Biochemist: Here are the two sequences.

The target, a four helix bundle protein from Croceivirga radicis: MSSQAYSNLPVYQKSLALKDLSAAVAHYFAKDYSNYKLSRTASLRDVIANSLITDTSLIIASIENASNATCSASRARNASQINIIIRNLLSYCNGLEKDGVKEREYLNLLRFELKAFRKSFKVWRKSILK

The starting antibody Fv: VH: QVQLQQSDAELVKPGASVKISCKASGYDITRTFMHWVKQKPEQGLEWIGYIYPLLDIIKYNEKFKGKATLTADKSSSTAYMQLNSLTSEDSAVYFCKMSSFHYWGQGTTLTVSS VL: DIVMTQSQKFMSTSLGNRVSVTCKASQNVNILLAWFQQKPGQSPKTLIYSASSRHSGVPDRFTGSGSGTDFTLTINNVQSEDLAEYFCQQELRVPHTFGGGTKLEIK

The predicted pose of the binder on its target:
């Protein structure tokens, strides 16, 4: 029924928004992500589109795992994983831009949301590593 | 608290159209995928499609192209699915599902009878 | 389309036992797999998302495991309220296909 304690966290809500935005933006630069043809001849854009979807889903899982963790080592591992994924998402945006993606305003929207997520993440990280 | 409330059951005649609503509370529906799912009695679940209102992204299962039309009204926080040219094969329970929070609506039963 | 196969249509068990429901994808879906519970006359309820993440309010006796193509939902210490049908769904590729379901009976 109602969400539990971590569902009200700003970092969690921004991770949900980031995941859905990432999947939506991938629509405009990797047409095949919505079709069943990608695995045979995956392009850079198709690979990045898949990675946007899977990496942002992993962020959400990591926030859940850290929120349910009983020891600081587990919380630190999950926070470190999120930090790595943030770097990867920025790299995907840069890679698409260098590849000449025409949907640059959608990349900028994704970068903006990622920066907002990172700000919330840094606050939350401090709270769980105390 | 995030919740999804679907419109009431419908009894309609073949050939008609119906519009099923799914009202979201507690979350901005423009920033999530709203999915629609069909379930006939004693049968499995079929994914119909989704809508992402912020960017006007709509995708359909090929099986439902031409049958279903997905829309959303941002001001009322409501997603809609219209089903056209109804036949008895369209009699089912239809669910909306929010991609964020992984919540399901309560379902809307559609009965198409002559 | 990615085909999701739940090879066991029916399973029967006793209270307190452990059961495992399997789901196999025809292609790699990474961790983008969800498990749902559906009781008669009700809407589906999300148990597990992202292969192993337990949805809010779901008892600890439900666990999800696997990645890629082979996934398992494990129910420990089965309770009478676990009488339901269990579905998997992949969420990586449109159409987001469901498994055929596994009905759990409790004697």

Where does the antibody sit?

Structural biologist: On a mostly helical surface. Numbering sequentially along each chain, the heavy chain covers target Y12 through Y28, with several hydrogen bonds to D20, while the light chain lies along target N50 through E64. All structures and binding outcomes here come from computer prediction, and none from an assay.

Biochemist: In the first step, does light-chain S53→N show enhanced predicted affinity over the starting design?

Structural biologist: No, comparable. This CDR-L2 serine only grazes target A61. The longer asparagine rests against it, but that small contact apparently adds little. The starting design remains the incumbent, our best so far.

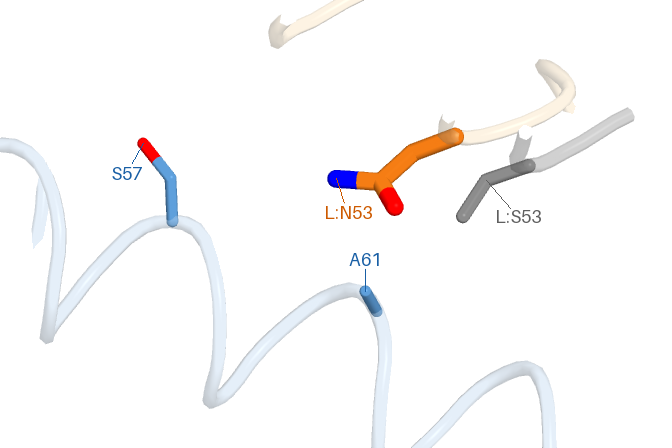
Light-chain S53→N near target S57 and A61, with the old side chain gray, the new one orange and target residues blue. Dashes in these pictures mark polar contacts in a single prediction; the discussion ignores those that don't recur across predictions.

Biochemist: Any binding penalty from light-chain S56→N?

Structural biologist: None predicted, and no bonus either. Also in CDR-L2, the serine brushes target S3, Q4 and Y6. Asparagine packs against Q4 and Y6 and hydrogen-bonds to Y6, but contacts so near the target's N-terminus may be worth little. We keep serine.

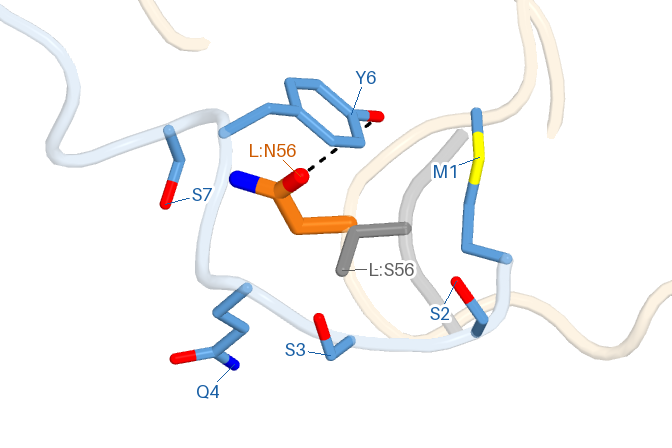
Light-chain S56→N beside target Q4, Y6 and neighboring N-terminal residues.

Biochemist: Can you tell me whether light-chain L32→E damages the interface?

Structural biologist: No, it is predicted to benefit binding. The CDR-L1 leucine lies against target I53 and T54. Glutamate keeps the I53 contact and adds a salt bridge to target K19 and a hydrogen bond to S57, so the gain plausibly comes from satisfying polar partners that leucine cannot. Light-chain N30 and S53 also gain hydrogen bonds, to target T54 and E64 respectively. This becomes the incumbent.

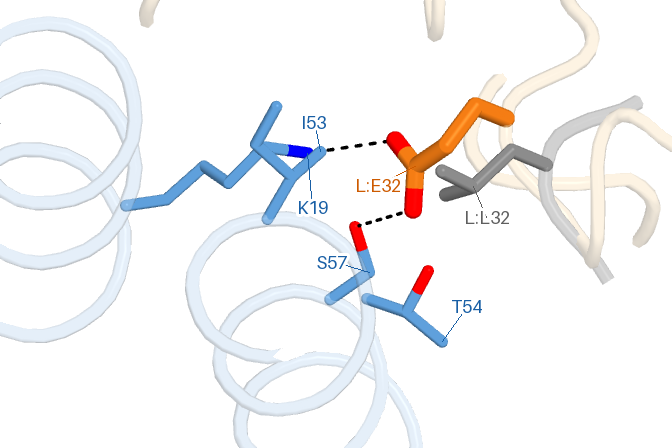
Light-chain L32→E among target K19, I53, T54 and S57.

Biochemist: Does light-chain R93→K improve on the incumbent's affinity?

Structural biologist: No, the prediction is comparable. In CDR-L3, arginine packs against target Y33 and hydrogen-bonds to N50. Lysine trades both for a salt bridge to target D46, apparently an even exchange. Arginine stays.

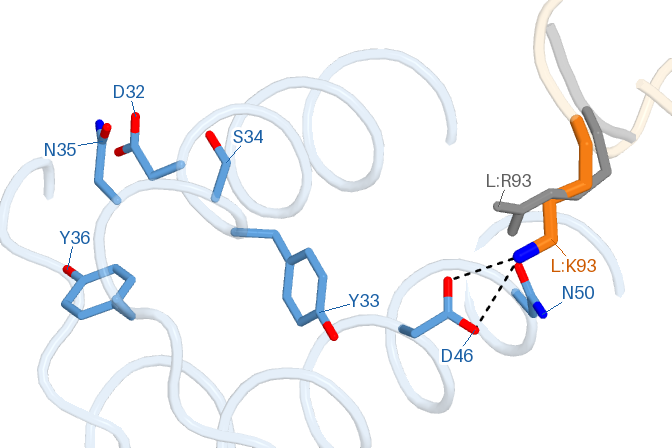
Light-chain R93→K with target Y33, D46, N50 and their neighbors.

Biochemist: Is there a penalty for light-chain Y49→V?

Structural biologist: Neither penalty nor bonus is predicted. This framework tyrosine hydrogen-bonds to target Y12 and touches I60, while the shorter valine makes no lasting contact. Those interactions seem dispensable, though the incumbent keeps tyrosine.

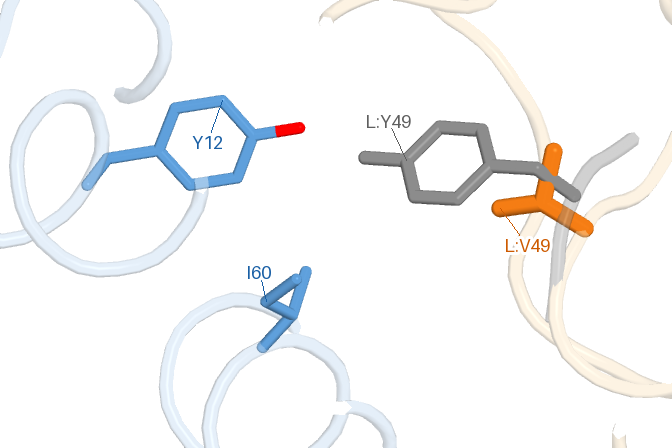
Light-chain Y49→V with target Y12 and I60.

Biochemist: Would heavy-chain Y52→R harm the interface?

Structural biologist: Yes, predicted binding suffers badly. The CDR-H2 tyrosine packs against target D20, L21 and A24. With arginine, the complex has no reliable arrangement, so I cannot describe new contacts. Presumably a flexible, charged chain cannot replace a flat ring here, even near an aspartate. Tyrosine stays.

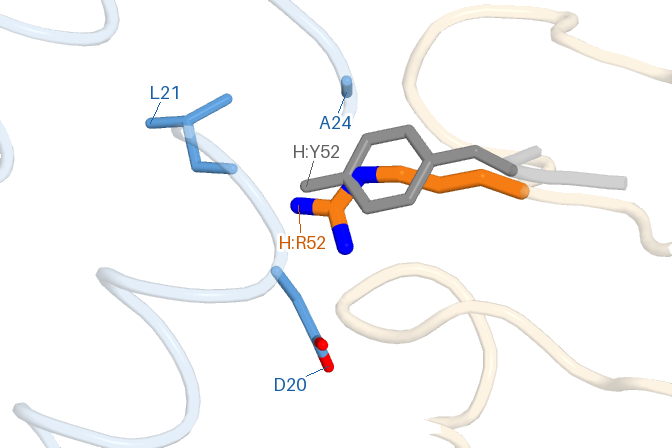
Heavy-chain Y52→R with target D20, L21 and A24.

Biochemist: Is affinity enhanced with light-chain I31→D?

Structural biologist: No, it is modelled as comparable. The CDR-L1 isoleucine rests on target S57 and L58, whereas aspartate finds no stable partner. The antibody shifts: light-chain N30 leaves target T54, light-chain E32 loses its salt bridge, and heavy-chain F101 picks up target Q13. The contacts don't explain why those losses cost so little. We keep isoleucine.

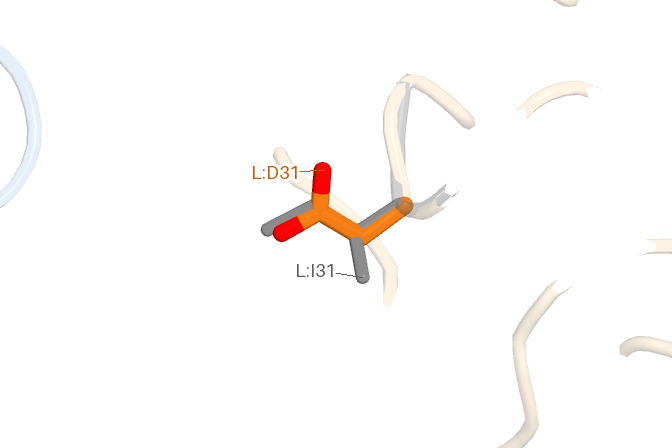
Light-chain I31→D, with the old binder laid onto the new pose and no target residue close enough to draw.

Biochemist: Any cost to heavy-chain S100→M?

Structural biologist: None expected, and no gain. This CDR-H3 serine hydrogen-bonds to target D20 through both backbone and side chain. Methionine keeps the backbone bond and packs against target L16 and A17, while heavy-chain S99 gains a bond to D20, perhaps making up for the lost hydroxyl. The incumbent stands.

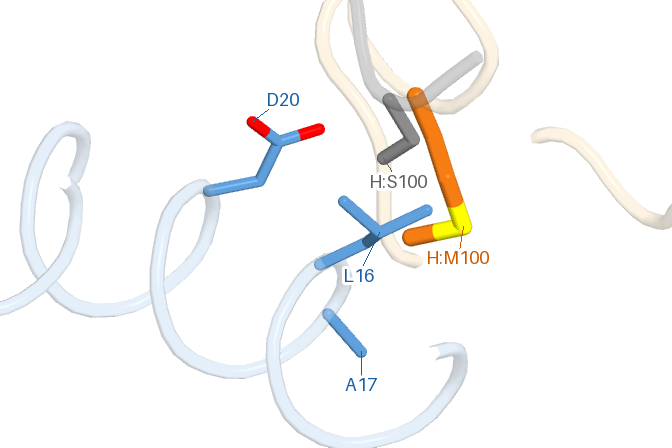
Heavy-chain S100→M with target L16, A17 and D20.

Biochemist: Does heavy-chain F33→Y damage the interface?

Structural biologist: Yes, binding is predicted to suffer. Both rings at this CDR-H1 position lie against target D20, A23 and A24, and tyrosine adds a hydrogen bond to the A24 backbone. But the pose moves. Heavy-chain L55 gains contacts with target A24 and Y28, while light-chain N30 and I31 lose theirs with target T54 and S57. Making room for the hydroxyl may cost more than its bond returns, so it isn't carried forward.

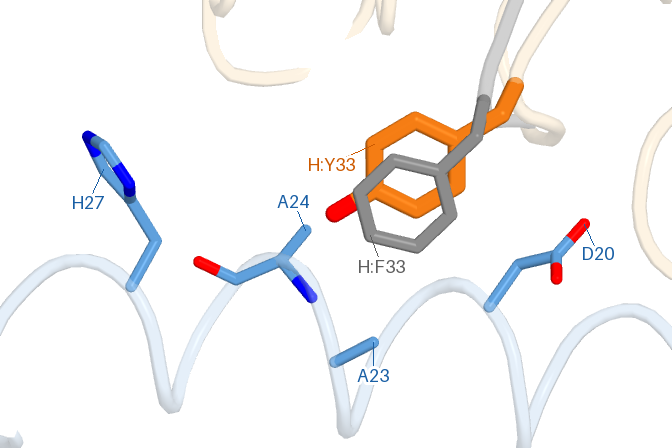
Heavy-chain F33→Y with target D20, A23, A24 and H27.

Biochemist: Does light-chain N30→H raise affinity over the incumbent?

Structural biologist: No, the computed result is similar. In CDR-L1, asparagine both packs against and hydrogen-bonds to target T54. Histidine keeps only the packing, and light-chain E32 now touches T54 too. That hydrogen bond seems inessential, but asparagine stays.

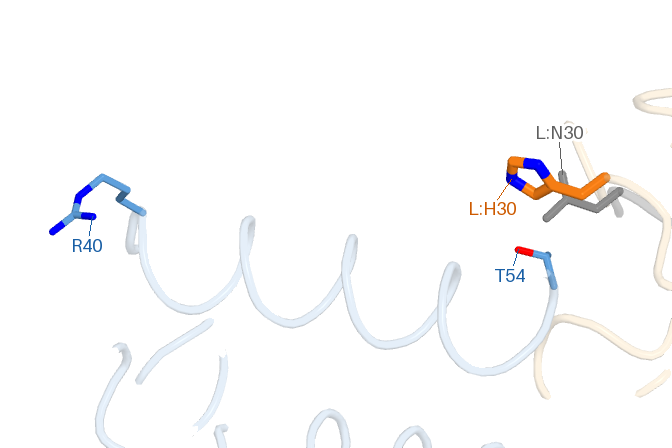
Light-chain N30→H with target R40 and T54.

Biochemist: Any binding penalty from light-chain R93→M?

Structural biologist: Yes, a predicted penalty. Methionine gives up arginine's packing on target Y33 and its hydrogen bond to N50, which it merely brushes. Since lysine was tolerated, this position probably needs a positive or polar tip that can find a partner. We keep arginine.

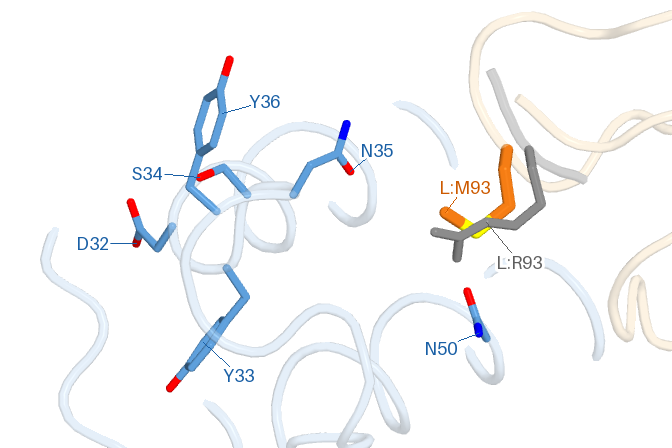
Light-chain R93→M with target N50 and residues D32 through Y36.

Biochemist: Can you say whether heavy-chain D28→T hurts the interface?

Structural biologist: No, it is expected to help. Neither residue at this CDR-H1 position makes sustained contact with the target. Elsewhere, light-chain Y49 gains packing on target E64 and light-chain I31 loses it on S57, which doesn't explain the improvement. An effect on loop shape or overall charge is only a guess. Threonine joins light-chain E32 in the new incumbent.

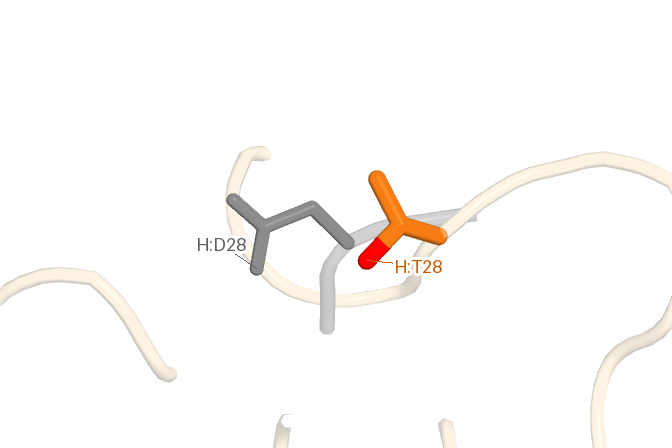
Heavy-chain D28→T, with no target residue close enough to draw.

Biochemist: Does the heavy-chain Y52→N variant show enhanced affinity?

Structural biologist: No, predicted affinity is greatly diminished. Tyrosine covers target D20, L21 and A24, and with asparagine no dependable pose emerges. A small neutral replacement fares as poorly as a long charged one, suggesting that the broad aromatic surface matters. Tyrosine stays.

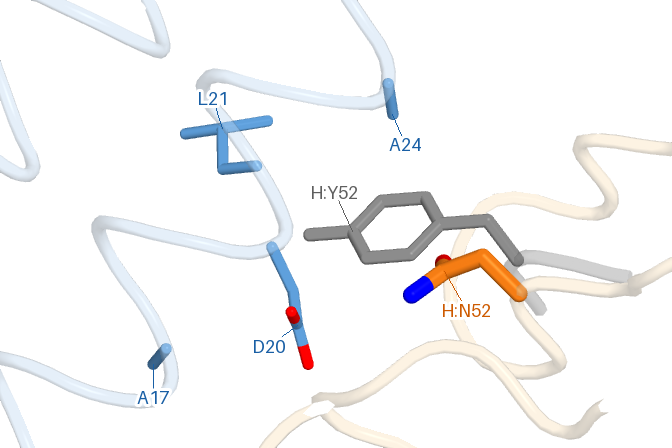
Heavy-chain Y52→N, laid onto the earlier design's pose, with target A17, D20, L21 and A24.

Biochemist: Is there a price for heavy-chain S100→Q?

Structural biologist: None predicted, and no reward. Glutamine keeps serine's packing on target L16 but loses its hydrogen bond to D20. Heavy-chain S99 bonds to D20 instead, as it does with methionine, and heavy-chain K59 bonds to the backbone of target H27. The neighboring serine again seems to compensate. The incumbent is unchanged.

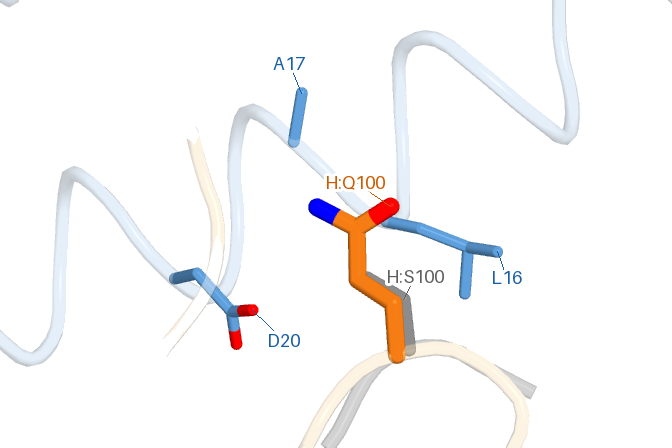
Heavy-chain S100→Q with target L16, A17 and D20.

Biochemist: Would heavy-chain F33→S damage the interface?

Structural biologist: No, the prediction is that binding benefits. The ring's packing on target D20, A23 and A24 gives way to a backbone hydrogen bond to D20. Heavy-chain Y50 trades its bond to target H27 for packing and a backbone bond at A24, and heavy-chain L54 reaches target L109. Heavy-chain T32 loses its bond to D20, and light-chain N30 its packing on T54. With tyrosine worse and serine better, I infer that less bulk lets the neighbors settle against the helix. This becomes the incumbent.

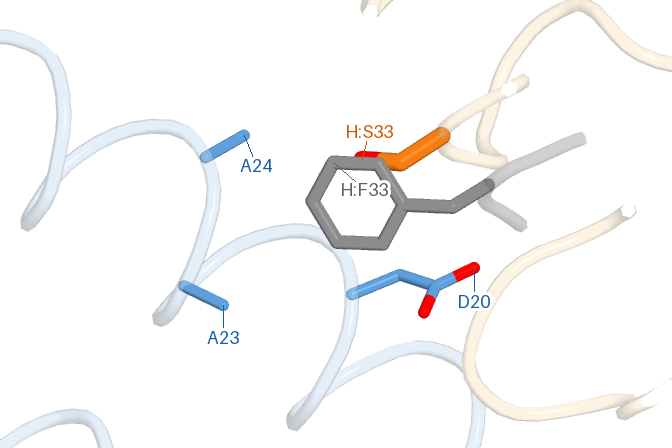
Heavy-chain F33→S with target D20, A23 and A24.

Biochemist: Which design is best overall?

Structural biologist: That one, carrying light-chain L32→E and heavy-chain D28→T/F33→S. It is predicted to bind far better than the start, with a confidently modelled interface.

Its sequence: VH: QVQLQQSDAELVKPGASVKISCKASGYTITRTSMHWVKQKPEQGLEWIGYIYPLLDIIKYNEKFKGKATLTADKSSSTAYMQLNSLTSEDSAVYFCKMSSFHYWGQGTTLTVSS VL: DIVMTQSQKFMSTSLGNRVSVTCKASQNVNIELAWFQQKPGQSPKTLIYSASSRHSGVPDRFTGSGSGTDFTLTINNVQSEDLAEYFCQQELRVPHTFGGGTKLEIK

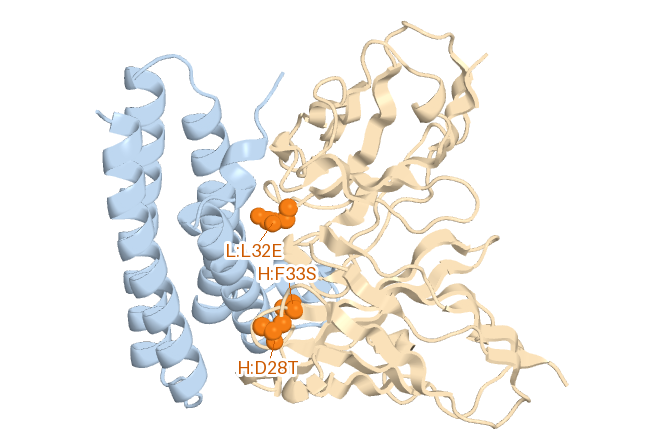
The final complex, with the target pale blue, the binder pale orange and the side chains that differ from the start as orange spheres.

Biochemist: So what does this target want from a binder?

Structural biologist: The predictions favor hydrogen-bond donors around target D20, supplied by heavy-chain S33, S99 and S100, and an aromatic ring at heavy-chain 52 over target L21 and A24. Heavy-chain 33 does best small, and heavy-chain 28 prefers threonine to aspartate for unclear reasons. Heavy-chain L54, L55 and I57 cover the patch around target Y28, Y106 and L109, though no step tests them.

In the light chain, they favor glutamate at 32, facing target K19 and S57, and arginine or lysine at 93, near target N50 and D46. Light-chain 30, 31, 49, 53 and 56 and heavy-chain 100 tolerate the replacements tried, without gain. Avoid losing the ring at heavy-chain 52, adding bulk at heavy-chain 33, or putting a nonpolar side chain like methionine at light-chain 93.